A phenylalanine on RlpA, an endolytic peptidoglycan transglycosylase from Thiothrix, lies where both helices of a 78-residue minibinder can reach it. The structures and binding outcomes described here are all predictions, with no measured affinities behind them.

Target: MKQAFVSMLGALLILMCTTSEAATKHSIATNKPSAAKVGIVGMASFYAKKFHGRFTASGQRYDNNGFTAAHGRLPFGTKLKVTNLRNKRSVVVTVNDRGGFHAYGRIIDLSRAAAKELGMISRGTAKVKLEILK

Starting binder: MSRRLRRLFRRFARVVRRYLRVRARFQRTTGEIARNRWLPGGTEAEFRRLQRKADRLLKEMKRLEKIIIRLAILILRE

Backbone model:
Amino acid sequence: MKQAFVSMLGALLILMCTTSEAATKHSIATNKPSAAKVGIVGMASFYAKKFHGRFTASGQRYDNNGFTAAHGRLPFGTKLKVTNLRNKRSVVVTVNDRGGFHAYGRIIDLSRAAAKELGMISRGTAKVKLEILK
Amino acid sequence: MSRRLRRLFRRFARVVRRYLRVRARFQRTTGEIARNRWLPGGTEAEFRRLQRKADRLLKEMKRLEKIIIRLAILILRE
């Protein structure tokens, strides 16, 4: 009786934690780059500043200063190296939101901090290459 | 099993079922928030409505989580 209860309780506690996770969490710098996967190329845009504090599809809150992204299908928590093909700058982001598929070739929306790091704020969009890390 | 322990398990199960229903609704609401942002015809009013709904559901989930933890402690002490 109590062993089955403790096992069920453990699973339930894990479930409760995944819903309450904070919106901004940076990766530990100890991760090694994995072998490069074939990159996906498409258009990136970035969140308007007013979305700060709003819920994402993952249930986390969007943070203008975090390094996060919206993607159509990649699992939440996926880390991506995003390279701006015009200026060759890159940034690592974590997928925590969803976006729809667009016929216009848009494949990712970046956090404002990630877009700033890529040097794409003034243009509004950028052609990028996405590489899944790990 | 004692009558008290049986009543605690029943109450625990009832609260967990409610928690799971509220959680599922929260997840659907955050999915709707994503679609409203991307689809033509999404409005600022609907976006704000969905944000308020998600906030209410999260608050209810947090309330239910506290009750679940309290009941779990009582069950383990029996």

That phenylalanine is target F55. Around the turn between its helices, the binder also meets target loops carrying D97, R98 and D109, while its ends lie along the target's hydrophobic N-terminal helix. Each round makes substitutions in the best binder so far, called the reference, and is judged against it.

Problem: Helix 1 receives T30V and W38F, each removing a side-chain hydrogen-bond donor. What follows?

Solution: The pair is predicted to be neutral, and the reference stays. V30 loses the hydrogen bond to the backbone of target A57 but rests against target A57 and G59. F38 gives up the bond to target R98's backbone and the contact with target D109, while reaching target F101. New packing may offset the lost bonds.

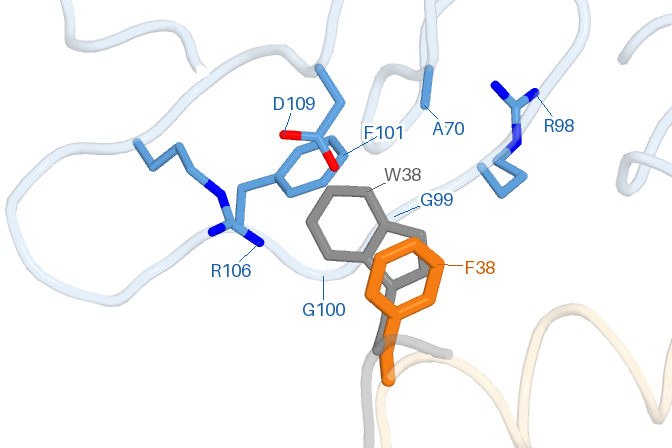
W38F, with the old side chain gray, the new one orange, and target residues including R98, G99, F101 and D109 blue. Dashes in these pictures mark polar contacts in a single prediction; the description keeps to bonds found in a majority of the models.

Problem: How does the binder fare with I33H in helix 1 and E78D at its C-terminus?

Solution: These substitutions are expected to hurt and are dropped. I33 only grazes target F55, as E78 does target K2. The variant cannot be placed reliably, and such faint original contacts do not explain why.

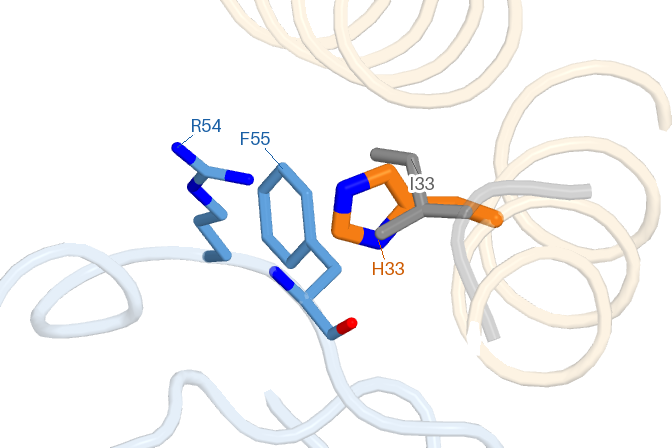
I33H beside target R54 and F55.

Problem: What happens when helix 2 takes L58G and I68E?

Solution: The prediction is deleterious, so neither stays. L58 lay against target F55, and I68 brushed target L12 and M16; the variant has no dependable binding geometry. Glycine removes packing and tends to loosen helices, while glutamate brings charge near a greasy surface. Either could be responsible.

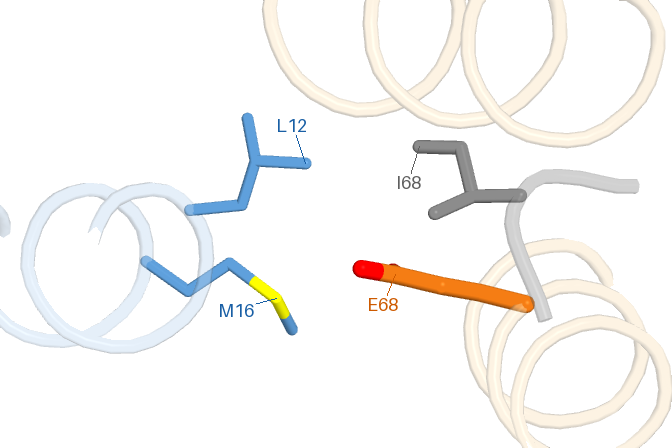
I68E near target L12 and M16.

Problem: L58F and A72R both enlarge side chains on helix 2. What is their effect?

Solution: Together they are expected to hurt, and the reference stands. The variant's position on the target is uncertain. A72 had nestled against target F5 and L9, probably a poor home for a long, charged arginine, though a ring at position 58 might also crowd target F55.

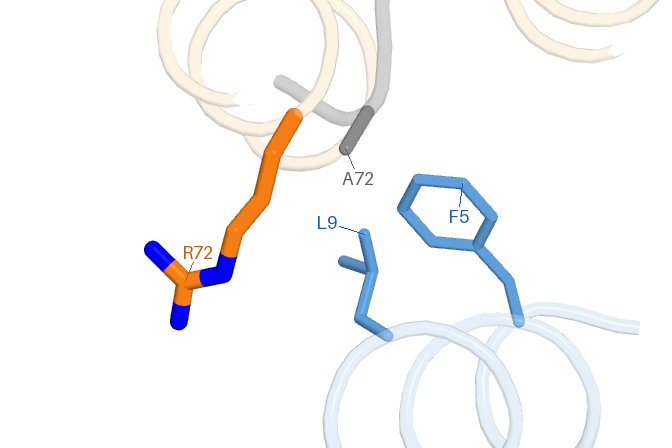
A72R with target F5 and L9.

Problem: L20I reshapes a helix 1 side chain, and E65R reverses a charge on helix 2. Does it matter?

Solution: No real change is predicted, and neither is kept. I20 loses leucine's faint touch on target L15. R65 still lies against target M16 and adds a hydrogen bond to its backbone, but binder W38 loses its bond to target R98 and its contact with target D109. Position 65 appears to tolerate either charge.

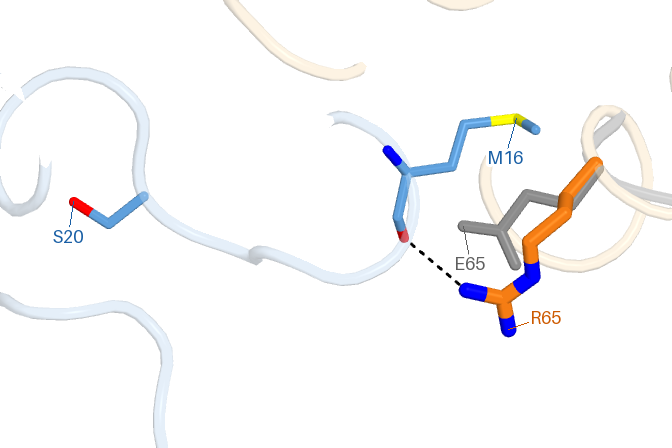
E65R near target M16 and S20.

Problem: What comes of D55N and L76F, both in helix 2?

Solution: The pair is predicted to be deleterious and is discarded. Binder D55 formed a salt bridge with target R61, while L76 touched target F5 and bonded through its backbone to target K2. No trustworthy complex emerges for the variant, so the lost charge and the bulkier ring both remain suspects.

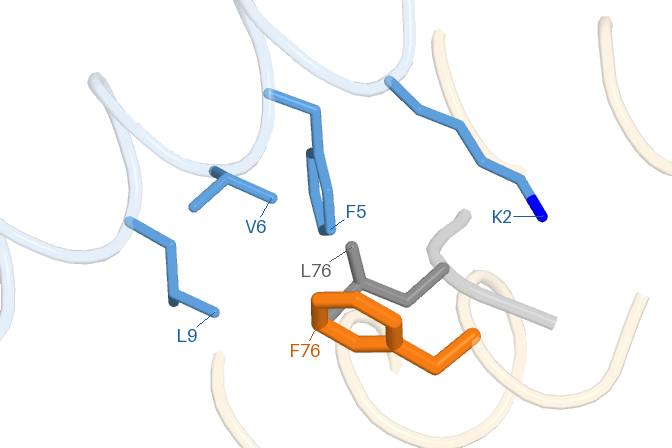
L76F among target K2, F5, V6 and L9.

Problem: On helix 2, Q51N shortens an amide and E65Q removes a charge. How do they fare?

Solution: They are predicted to be beneficial and become part of the reference. N51 keeps the hydrogen bond to target F55's backbone and the contact with target R54. It no longer packs against target F55, which binder T30 and I33 now do. Q65 stays on target M16 and adds a bond to its backbone, which an amide can donate and a carboxylate cannot. Either substitution may supply the gain.

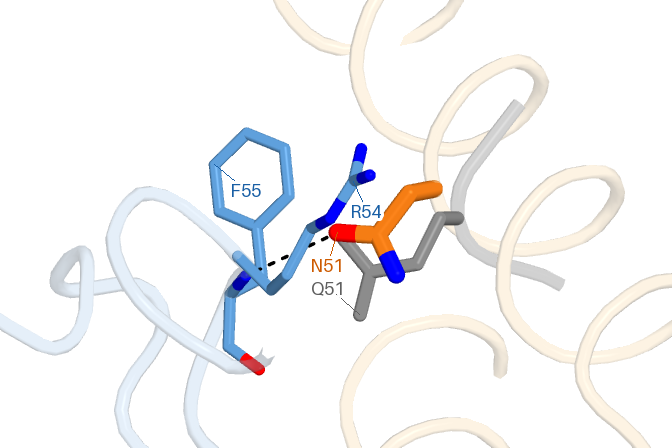
Q51N beside target R54 and F55.

Problem: What does a larger hydrophobic residue do in the middle of helix 2, as in A54L?

Solution: Its predicted effect is neutral, so alanine remains. Both side chains touch target F55, but with leucine some helix 1 contacts fall away, including binder T30 against that same residue. The added bulk seems to trade one contact for another.

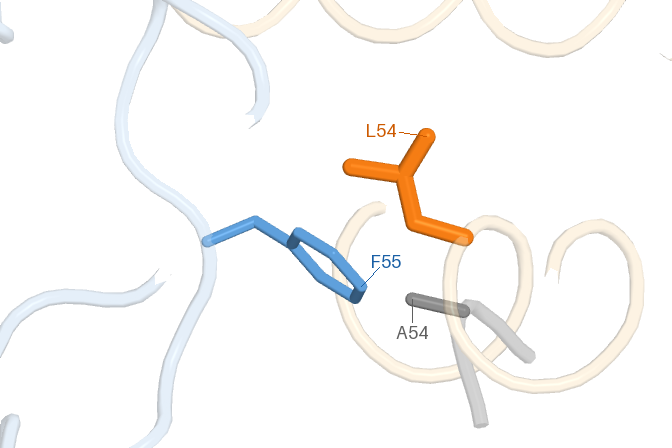
A54L next to target F55.

Problem: R37H in helix 1 comes with F47Y in helix 2. What is the result?

Solution: The combination is expected to hurt and is set aside. R37 formed salt bridges with target D97 and D109, bonded to target R98's backbone and leaned on target Y47 and F51. Histidine retains only the F51 contact. The binder's new tyrosine meets target F51 and R54 just as phenylalanine did, so losing arginine's reach and charge is the likelier cause.

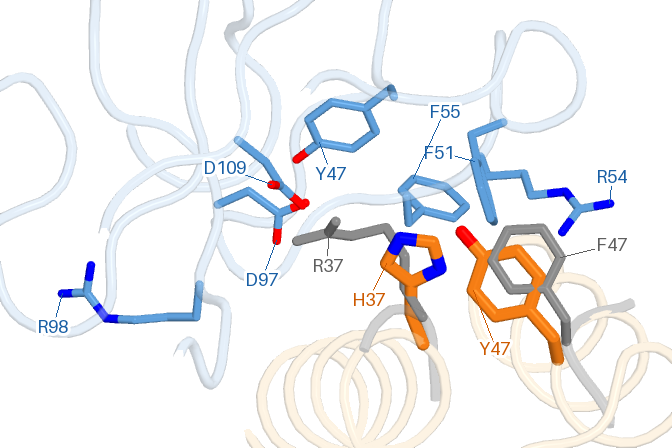
R37H and F47Y with target Y47, F51, R54, D97 and D109.

Problem: How does helix 1 respond to F12L together with T30V?

Solution: This pair is predicted to be strongly deleterious and is not kept. F12 sat among target F5, M8 and L9, and T30 bonded to target A57's backbone; the variant finds no convincing placement. Since T30V was tolerated alongside W38F, suspicion falls on losing the ring at position 12, although this round does not isolate it.

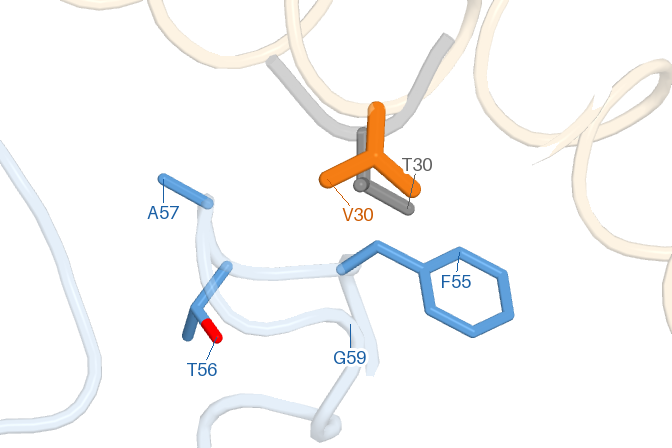
T30V near target F55, A57 and G59.

Problem: D55E lengthens an acidic side chain on helix 2 by one carbon. What does that do?

Solution: It is expected to help, and the reference now carries it. Binder E55 preserves the salt bridge to target R61 and also lies against target F55. The extra methylene plausibly lets one side chain provide both charge pairing and packing.

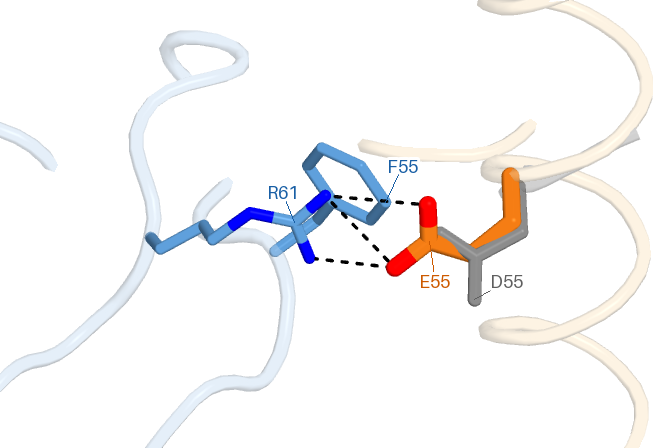
D55E with target F55 and R61.

Problem: What if F26Q puts an amide in place of a ring on helix 1?

Solution: The substitution is expected to hurt badly, so F26 stays. Its ring spanned target T19, F55 and G59, and with glutamine the binder cannot be docked with confidence. A broad nonpolar surface here probably ties together the target's N-terminal segment and its F55 patch.

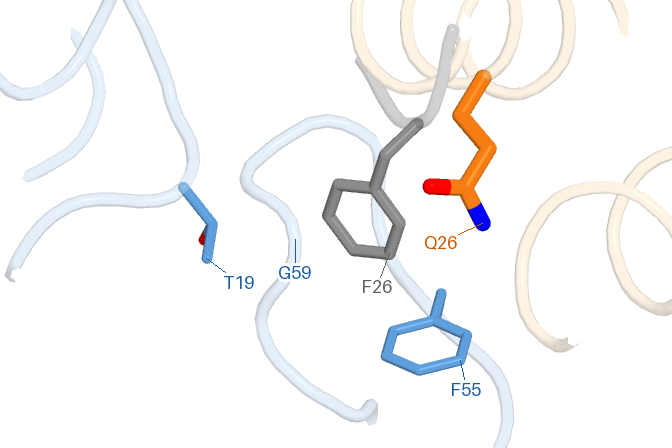
F26Q, overlaid on the reference pose, with target T19, F55 and G59.

Problem: Near the end of helix 2, what do A72M and I75H bring?

Solution: A strongly deleterious effect is predicted, and both are dropped. A72 fitted against target F5 and L9, with I75 also on target F5. The variant has no reliable pose. Both replacements tried so far at position 72 are much larger than alanine, suggesting limited room, but the more polar histidine may contribute too.

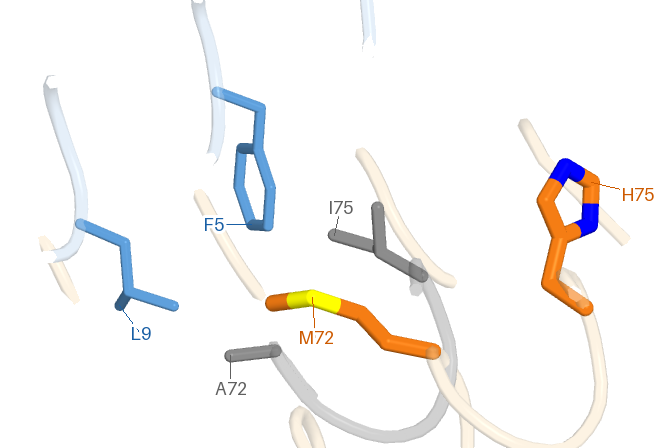
A72M and I75H, overlaid on the reference pose, beside target F5 and L9.

Problem: F9M in helix 1 and F47D in helix 2 each remove an aromatic ring. What is the outcome?

Solution: They are predicted to be strongly beneficial, and both enter the reference. D47 exchanges packing against target F51 and R54 for a salt bridge with that arginine, which binder E44 now pairs with too. Binder L39 gains contact with target F101, while M9 holds target F5 and releases target M1. Charge pairing is an attractive explanation, though neither substitution is tested alone.

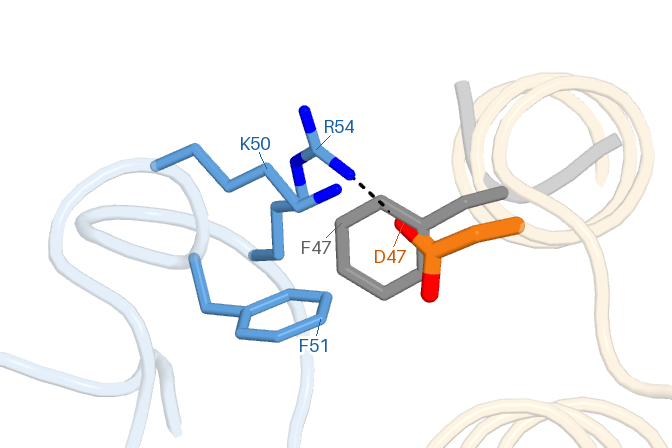
F47D near target K50, F51 and R54.

Problem: How do W38F and D47N, on either side of the turn, compare with the reference?

Solution: They come out neutral in the prediction and are not adopted. F38 loses the bond to target R98's backbone but packs more widely, adding target A70 and R98. N47 holds target R54 by a hydrogen bond in place of a salt bridge, suggesting that an uncharged polar partner can serve.

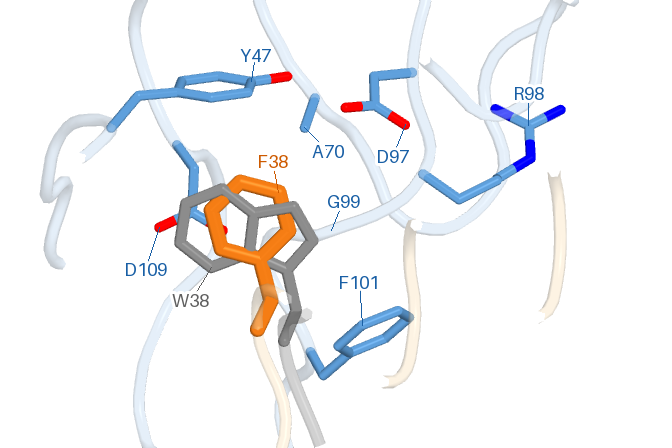
W38F among target Y47, A70, R98, G99, F101 and D109.

Problem: What happens with F12M and W38N, both in helix 1?

Solution: They are expected to hurt, leaving the reference unchanged. M12 keeps target F5 but loses target M8 and L9. N38 touches only target G99, whereas tryptophan also reached target Y47, F101 and D109 and bonded to R98. Both sites seem to suit a large ring, though their shares of the loss are unknown.

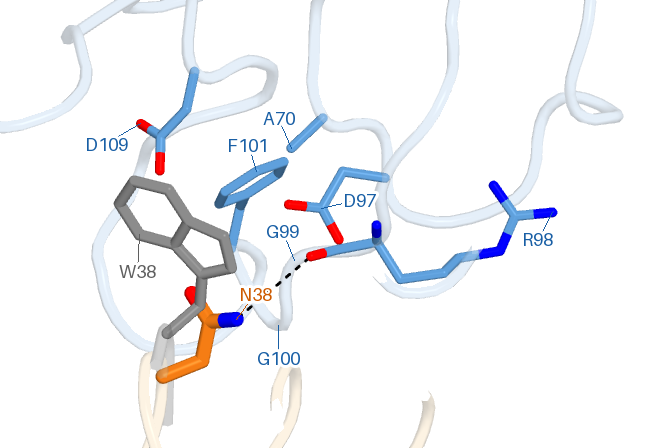
W38N with target R98, G99, F101 and D109.

Problem: I75L moves a side-chain branch near the end of helix 2. Does anything change?

Solution: The effect is predicted to be neutral, and I75 is retained. Either isomer rests on target F5. Binder F12 loses target L9 and binder A72 loses target F5, apparently at little cost.

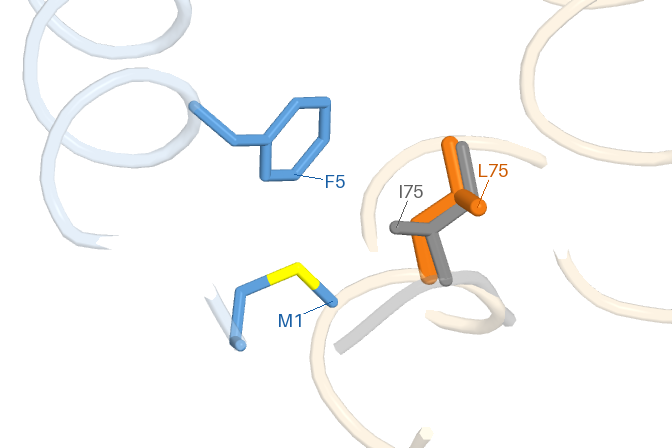
I75L beside target M1 and F5.

Problem: Q65L makes a polar position on helix 2 hydrophobic. How does it fare?

Solution: It is expected neither to help nor to hurt, so Q65 remains. Leucine cannot make glutamine's bond to target M16's backbone and only skims that residue. Shifts elsewhere, including a new bond from binder R23 to target L15's backbone, may compensate.

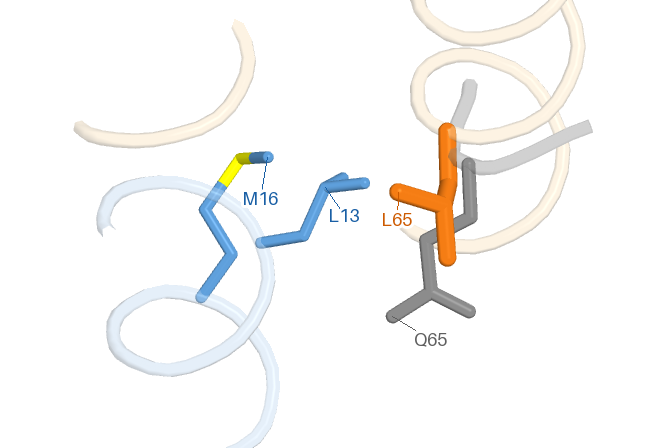
Q65L near target L13 and M16.

Problem: What results from F26N and Q27I, neighbours on helix 1?

Solution: The prediction is strongly deleterious, and neither is carried forward. F26 covered target T19, F55 and G59, while Q27 bonded to target T19's backbone and touched target S20. No credible arrangement is found for the variant. The resemblance to F26Q points to the missing ring, although Q27I may add to the damage.

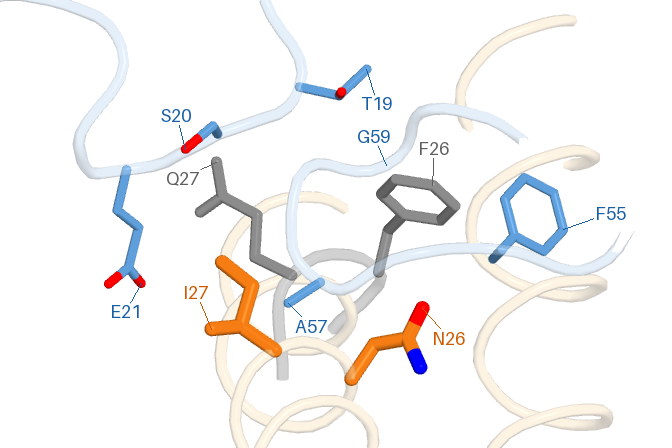
F26N and Q27I, overlaid on the reference pose, with target T19, S20, F55 and G59.

The best design overall carries F9M, F47D, Q51N, D55E and E65Q, and is predicted to be a far better binder than the start.

Final binder: MSRRLRRLMRRFARVVRRYLRVRARFQRTTGEIARNRWLPGGTEAEDRRLNRKAERLLKEMKRLQKIIIRLAILILRE

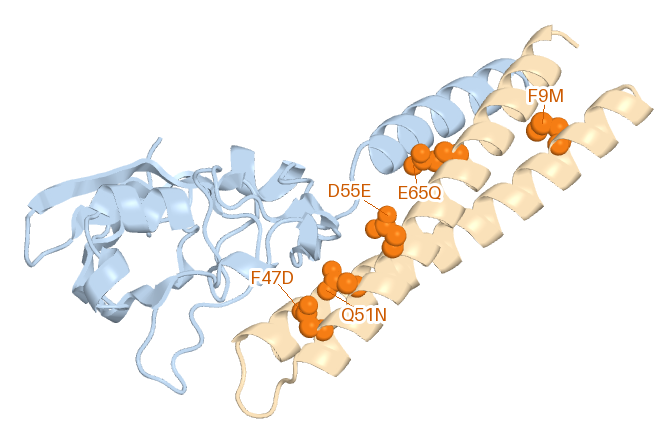
The final complex, with the target pale blue, the binder pale orange and side chains that differ from the start as orange spheres.

The predictions favor a binder that surrounds target F55. The clearest requirement is the ring of binder F26, accompanied by packing from T30, I33, A54 and L58 and a hydrogen bond from N51 to the target backbone. Around this patch they favor complementary charges: glutamate at binder position 55 for target R61, arginine at 37 for target D97, and aspartate, or perhaps asparagine, at 47 for target R54. Binder position 38 appears to need an aromatic residue against the target's loops, either tryptophan or phenylalanine.

Along the target's N-terminal helix, the predictions favor phenylalanine at binder position 12, a small residue at 72 and aliphatic residues at 68, 75 and 76, while position 65 is permissive. Most of these preferences are inferred from paired substitutions. On that evidence, avoid bulk at 72, charge at 68, shortening R37 and removing the rings at 12 and 38. The firmest warning, supported by a single substitution, is against a polar amide in place of binder F26.